The target is an HTH hxlR-type domain-containing protein. Its binding site is a largely helical surface, where hydrophobic side chains lie alongside a few polar and positively charged ones.

Target sequence: MKERFDVHLRVTPTLFIGKWTVRILFLLEERPYHHGELRRRLGAISQRMLTHTLRNLETTGLISREVTRSRSVRVKYSLTKLGRSFMVPLNSVCRWIDRNRTGLSATIDLSK

The binder is a 75-residue minibinder that lays two helices across this site.

Starting sequence: SPEEDRAYLARLRASARRAARRFRRLVDRHFADNLEDLRETAGDAEIERSRQSQIDFAGGILDEFVESVRVILAQ

This is the structural model for those sequences.
């Protein structure tokens, strides 16, 4: 039984539709980030996946993109007003997932 | 047992549907409460597209979680 629920603990990686999107939104809630900063903070994300995810978020109006030109061209991302409004329902979704994931693990794992 | 797993999935799906309805209401309320502020920087069509996208995104996350549990229980 523990082996089935060790596999359950790996379900989090398979929740990929929202995995990087959710993390990016929570990072941007703290402050704006340059593209390279996001990649470093997210760790294992590929360059292609990061670009794809940011494009989707930009297309939905949740984030804005600013090009800065100094010694080089840099791209900076921020939450829009729409993006900030989304954080409330997003937190509710994350809490629901946490409750159901925790409840499942607690039901099966008697030793911690 | 397969019967217990099926029953658990049915309850989880029902809970996810209720959660999705709550999240839609939360999204709708926050858009209504902030409409004038949102209109300072966006048109009504853009606001509506964002509202619908947020609802769809949250629903997608819930559906993906339920599907992930189904896959694990089927192993």
């Amino acid at each position: 039984m523990k082996e089935r629920f060790d596999v359950h603990l790996r379900v989090t990686p398979t929740l990929f539709i929202g995995k990087w999107t959710v993390r990016i939104l929570f990072l941007l809630e703290e402050r704006p980030y340059h593209h390279g900063e996001l990649r470093r903070r997210l760790g294992a994300i590929s360059q292609r996946m990061l670009t794809h995810t940011l494009r989707n978020l930009e297309t939905t109006g949740l984030i804005s993109r600013e090009v800065t030109r100094s010694r080089s061209v840099r791209v900076k991302y921020s939450l829009t007003k729409l993006g900030r409004s989304f954080m409330v329902p997003l937190n509710s979704v994350c809490r629901w997932i946490d409750r159901n994931r925790t409840g499942l693990s607690a039901t099966i794992d008697l030793s911690k | 047992s397969p019967e217990e797993d099926r029953a658990y999935l049915a309850r989880l799906r029902a809970s996810a549907r209720r959660a999705a309805r709550r999240f839609r209401r939360l999204v709708d309320r926050h858009f209504a409460d902030n409409l004038e502020d949102l209109r300072e920087t966006a048109g009504d069509a853009e606001i509506e597209r964002s509202r619908q996208s947020q609802i769809d995104f949250a629903g997608g996350i819930l559906d993906e979680f339920v599907e992930s549990v189904r896959v694990i229980l089927a192993q």

All structures and binding effects here are computed, and only experiments could confirm them. Each mutant is made from and compared with the working design, meaning the best so far.

On binder helix 2, F65 rests against target W96, I97, N100 and R101. Is the F65Y mutant predicted to lose affinity for the target?

Result: No, predicted affinity is about the same, and F65 stays. Tyrosine keeps target W96 and I97, reaches T12 and hydrogen-bonds to the R101 backbone. Its contact with target N100 goes, as does that of binder E64 with target I17, so gains and losses may cancel.

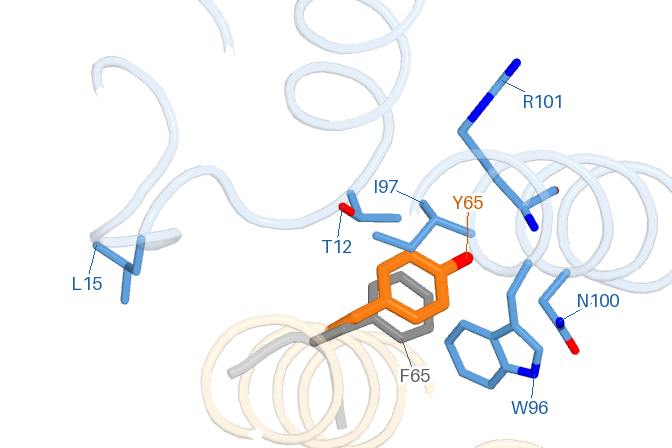
F65Y is shown with the old side chain gray, the new one orange, and target residues including W96, I97 and R101 blue. In every panel, a dashed line is a polar contact in that particular model; the text goes by what most predictions agree on, which may be fewer bonds.

Binder Q54, on helix 2, touches target L62 and F86 and hydrogen-bonds to the backbone of target L82. How does Q54L change predicted affinity?

Result: It probably leaves it unchanged, so Q54 remains. The binder shifts, and leucine touches only target L62. Leucine's side chain cannot hydrogen-bond, which suggests that glutamine's bond is dispensable.

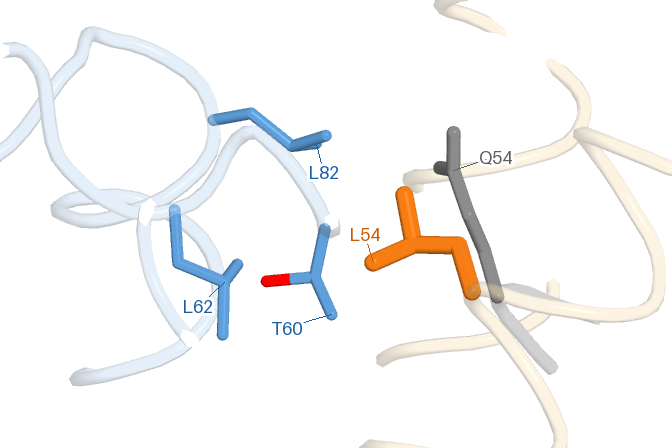
Q54L appears near target T60, L62 and L82, with the old binder overlaid on the new pose.

Farther along helix 2, binder S68 only grazes target L15. Will the target be bound less tightly in the model after S68E?

Result: No, it is predicted to be bound more tightly, and this mutant becomes the working design. Glutamate lies against target L15 and forms a salt bridge with target R101. The charge pairing likely explains the gain, which comes despite binder H30 losing contact with target V88.

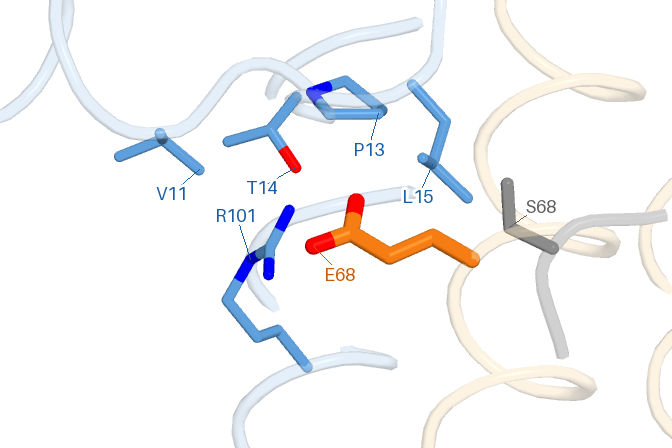
S68E is shown with target P13, L15 and R101.

Binder G60, on helix 2, makes no lasting contact with the target. Answer with up, down or flat: how does G60Y affect predicted binding?

Result: Flat, and G60 is kept. The new ring reaches target V11 and T12, but touching this edge of the site apparently adds little.

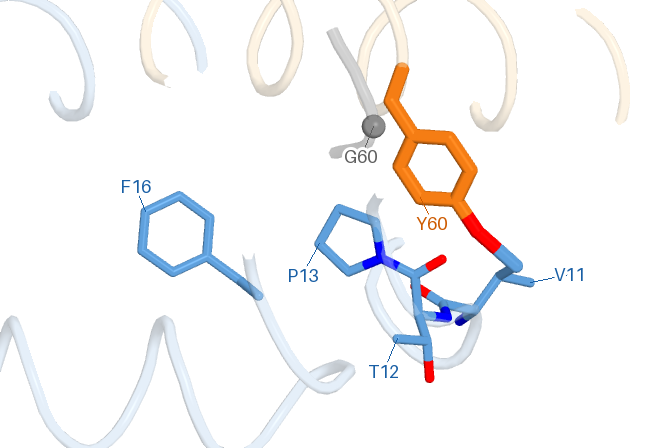
G60Y appears beside target V11, T12, P13 and F16.

On helix 1, binder D37 lightly brushes target K81. Is the D37H mutant expected to lose affinity?

Result: Yes, predicted affinity falls sharply, so D37 stays. The mutant cannot be placed reliably on the target, leaving its contacts unknown. Histidine removes a negative charge near the lysine, an attraction that may matter more than the light contact suggests.

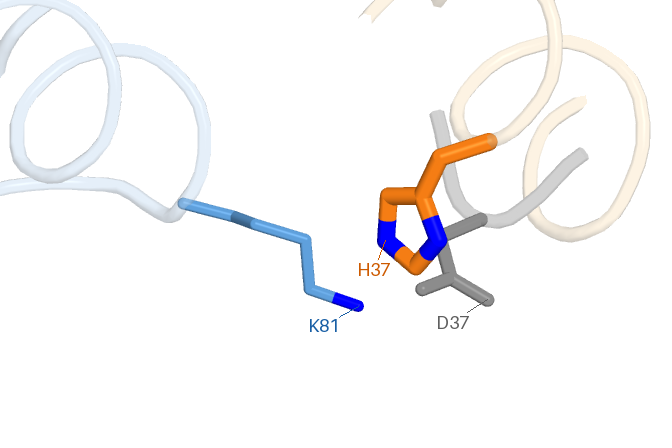
D37H is overlaid on the earlier design's pose beside target K81.

Binder I61, on helix 2, sits against target F16 and V93. How does I61M change computed affinity?

Result: It probably raises it, and the replacement is carried forward. Methionine keeps both contacts and adds target V22, L90 and I97. Its longer, flexible side chain may fit this hydrophobic pocket better than isoleucine, which branches close to the backbone.

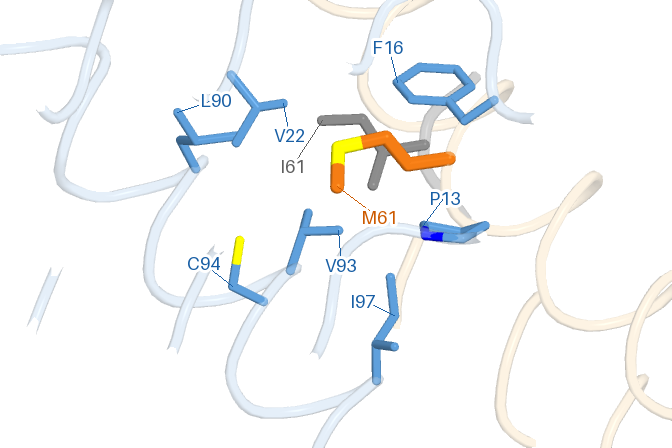
I61M is shown among target F16, V22, L90, V93 and I97.

On helix 2, binder E64 touches target P13 and F16, while binder F65 meets target W96, I97, N100 and R101. Is the target expected to be bound less tightly after E64L and F65V together?

Result: Yes, far less tightly in the prediction, and neither is kept. No dependable binding arrangement emerges. Valine may be too small to fill the aromatic ring's space, but its effect cannot be separated from that of E64L.

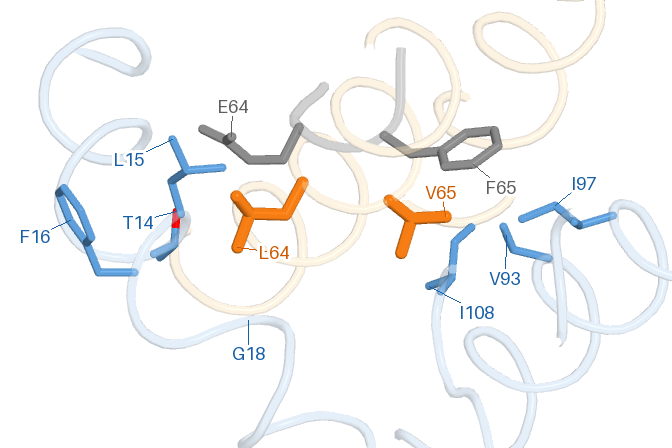
E64L and F65V appear with target L15, F16, V93 and I97.

Near the end of helix 2, binder V69 contacts target L104. Up, down or flat: how does V69W affect modelled binding?

Result: Down, so V69 remains. Tryptophan still touches target L104 and adds I108, so the contacts alone do not explain the loss. The bulky ring may be awkward to accommodate.

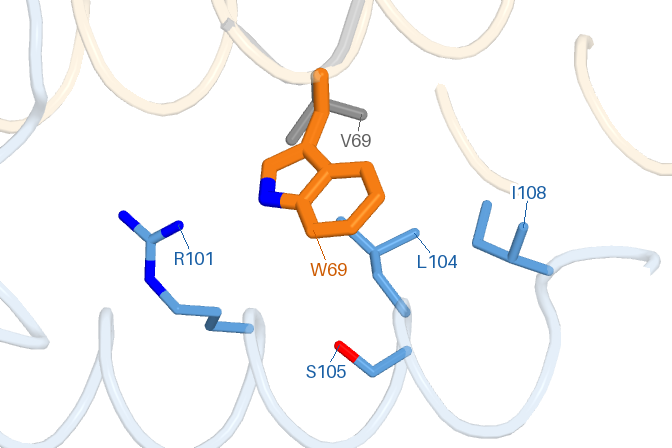
V69W is shown near target R101, L104 and I108.

On helix 1, binder V27 leans on target P89, and binder F31 on target L82. Does the mutant combining V27E and F31N lose predicted affinity?

Result: Yes, much of the predicted affinity is lost, and the working design stands. The model finds no trustworthy placement. Both replacements put polar groups against nonpolar surface, a plausible cause, though this pair cannot show how much each contributes.

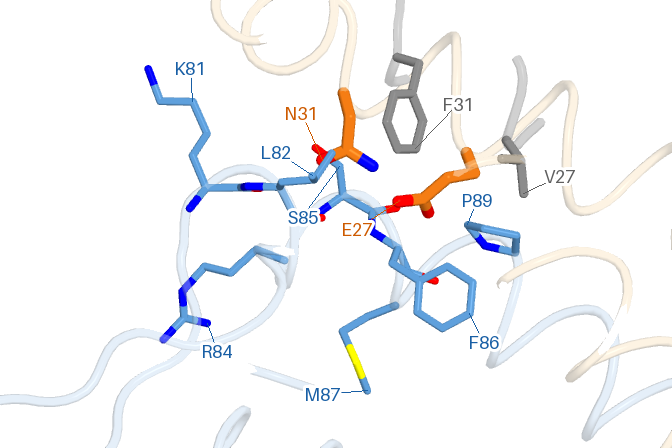
V27E and F31N are overlaid on the earlier design's pose near target L82, F86 and P89.

Binder F31, which rests on target L82, is now replaced alone. How does F31E change predicted affinity?

Result: It probably lowers it greatly, and the replacement is dropped. The binder's position is too uncertain to read contacts from. Burying a charge against leucine is costly, so this position likely needs a side chain with a broad nonpolar face.

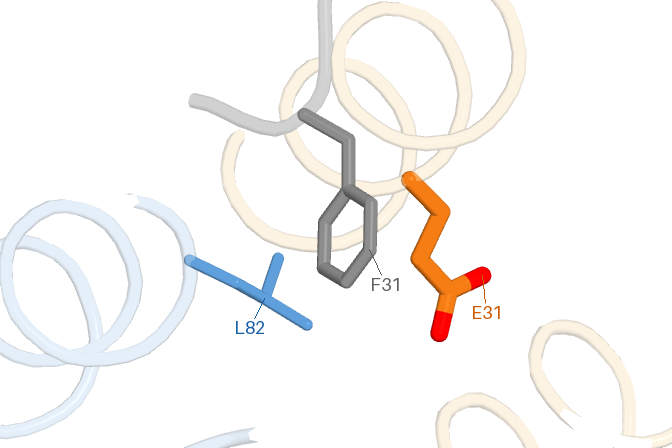
F31E appears next to target L82.

Its neighbour on helix 1, binder H30, lies against target S85. Will the target be bound less tightly in the model after H30A?

Result: No, it is predicted to be bound far more tightly, making this the working design. Alanine only skims target L82 and S85, but the binder shifts. Binder V27 and F31 gain target F86, and binder N34 gains target L82, while binder L38, Q54 and M61 lose target L82, F86 and V22, respectively. Removing bulk may let helix 1 settle into a better fit.

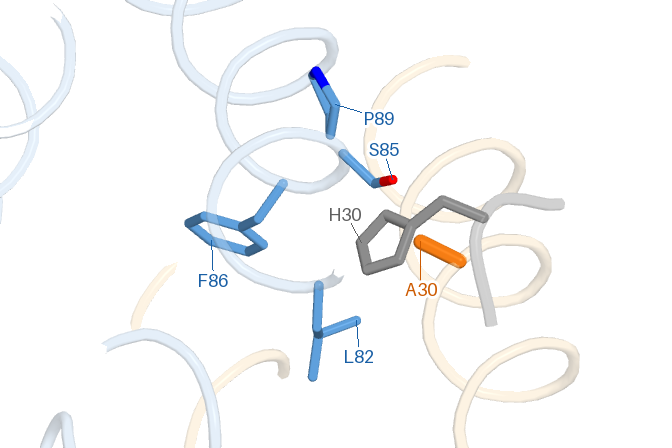
H30A is shown with target L82, S85, F86 and P89.

On helix 1, binder R17 has no consistent target contact, while binder F31 now touches target L82 and F86. Up, down or flat: how do R17V and F31Y together affect predicted binding?

Result: Up, and both are carried forward. Binder V17 still has no steady partner, and Y31 keeps only target L82. The pose moves again: binder S15 meets target W96, binder A30 settles on target S85, and binder N34 hydrogen-bonds to that serine. Binder S53 and F57 lose their contacts with target T60. A better seating of helix 1 may be responsible, but neither replacement can be credited alone.

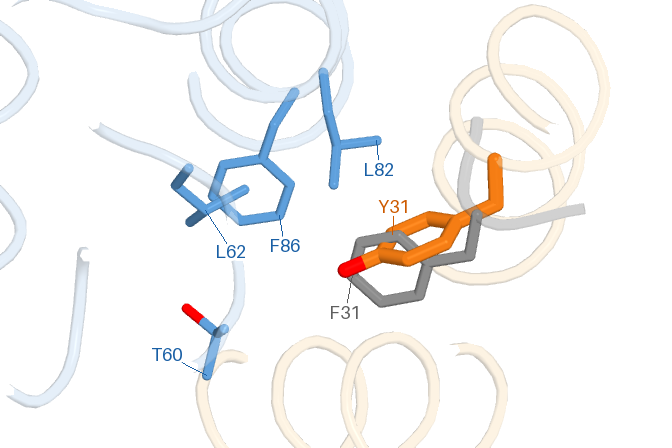
F31Y appears near target T60, L62, L82 and F86.

Back on helix 2, binder M61 now contacts target P13, F16, V93 and I97. Is the M61L mutant predicted to lose affinity?

Result: No, computed affinity is roughly preserved, and M61 stays. Leucine touches the same residues, suggesting that the pocket needs a well-fitting hydrophobic side chain and has no special need for sulfur.

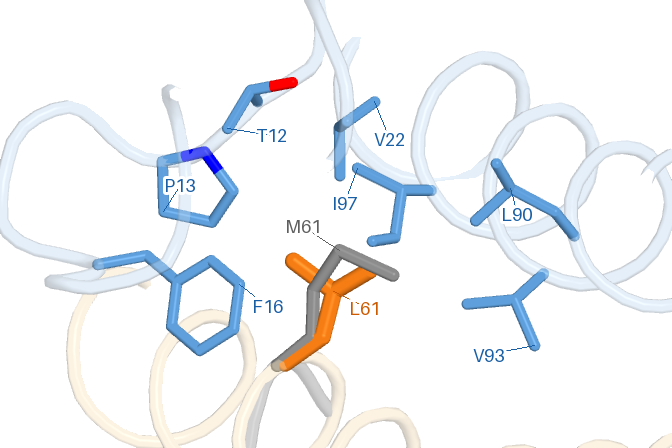
M61L is shown among target P13, F16, V93 and I97.

Binder F23, on helix 1, covers target F86, P89 and V93. How does F23A change modelled affinity?

Result: It probably leaves it unchanged, so F23 is retained. Alanine scarcely reaches target P89 and V93, and binder M61 loses target P13. New contacts from binder L26, N34 and Q54 to target V88, K81 and L62, respectively, may compensate.

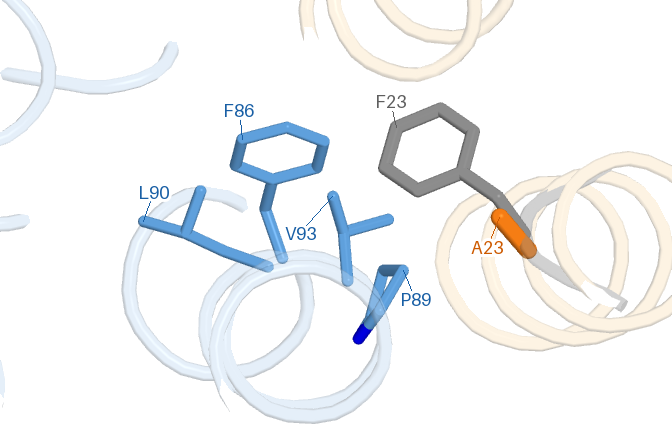
F23A appears with target F86, P89, L90 and V93.

The working design still has F23 against target F86, P89 and V93. Is the target expected to be bound less tightly after F23Y?

Result: No, about equally tightly in the prediction, and F23 again stays. Tyrosine keeps the same partners. Since alanine also performs similarly, this position seems tolerant of different sizes.

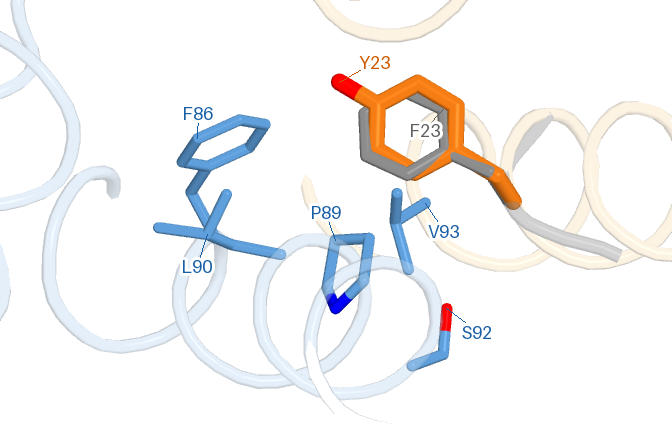
F23Y is shown near target F86, P89, S92 and V93.

Binder N34, on helix 1, touches target L82 and hydrogen-bonds to target S85. Up, down or flat: how does N34L affect computed binding?

Result: Down by a wide margin, so N34 is kept. No reliable complex is predicted. Leucine is similar in size but cannot make the side-chain hydrogen bond, which suggests that this polar link helps position the helix.

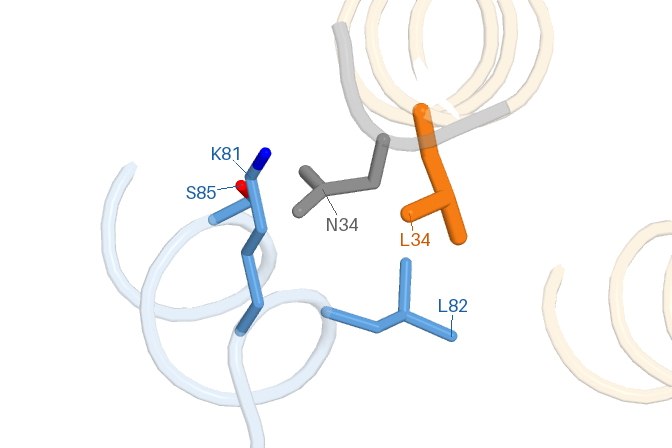
N34L appears beside target K81, L82 and S85.

The best design overall carries R17V, H30A, F31Y, I61M and S68E. It is predicted to bind far better than the starting design, with a confidently modelled interface.

Final sequence: SPEEDRAYLARLRASAVRAARRFRRLVDRAYADNLEDLRETAGDAEIERSRQSQIDFAGGMLDEFVEEVRVILAQ

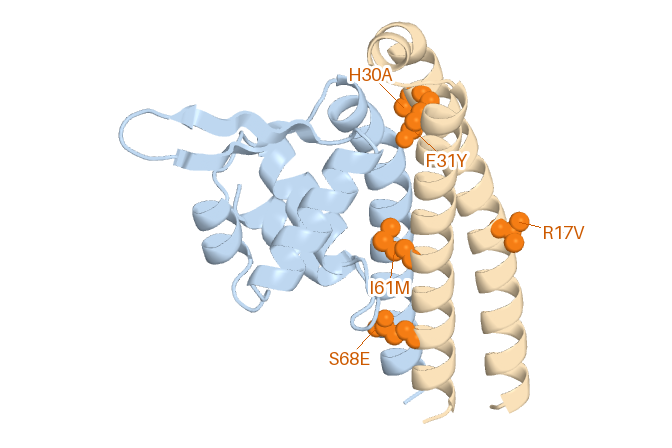
The whole final complex is shown with the target pale blue, the binder pale orange, and side chains that differ from the start as orange spheres.

Against this target, the predictions favor a hydrophobic face with a few well-placed polar partners. On binder helix 2, they favor methionine or leucine at 61, facing target F16, V93 and I97, and phenylalanine or tyrosine at 65, against target W96. Glutamate at binder position 68 pairs with target R101, and a compact valine at 69 suits target L104.

On binder helix 1, they favor a small residue at 30, an aromatic ring at 31 against target L82, asparagine at 34 for target S85, and aspartate at 37 near target K81. Binder positions 23, 54 and 60 tolerate the replacements tried without a clear gain.

The predictions argue against a negative charge at binder position 31, leucine at 34, histidine at 30 or 37, and tryptophan at 69, as well as the pairs V27E with F31N and E64L with F65V. They favor side chains matched to the local space and chemistry, even when a larger one would touch more of the target.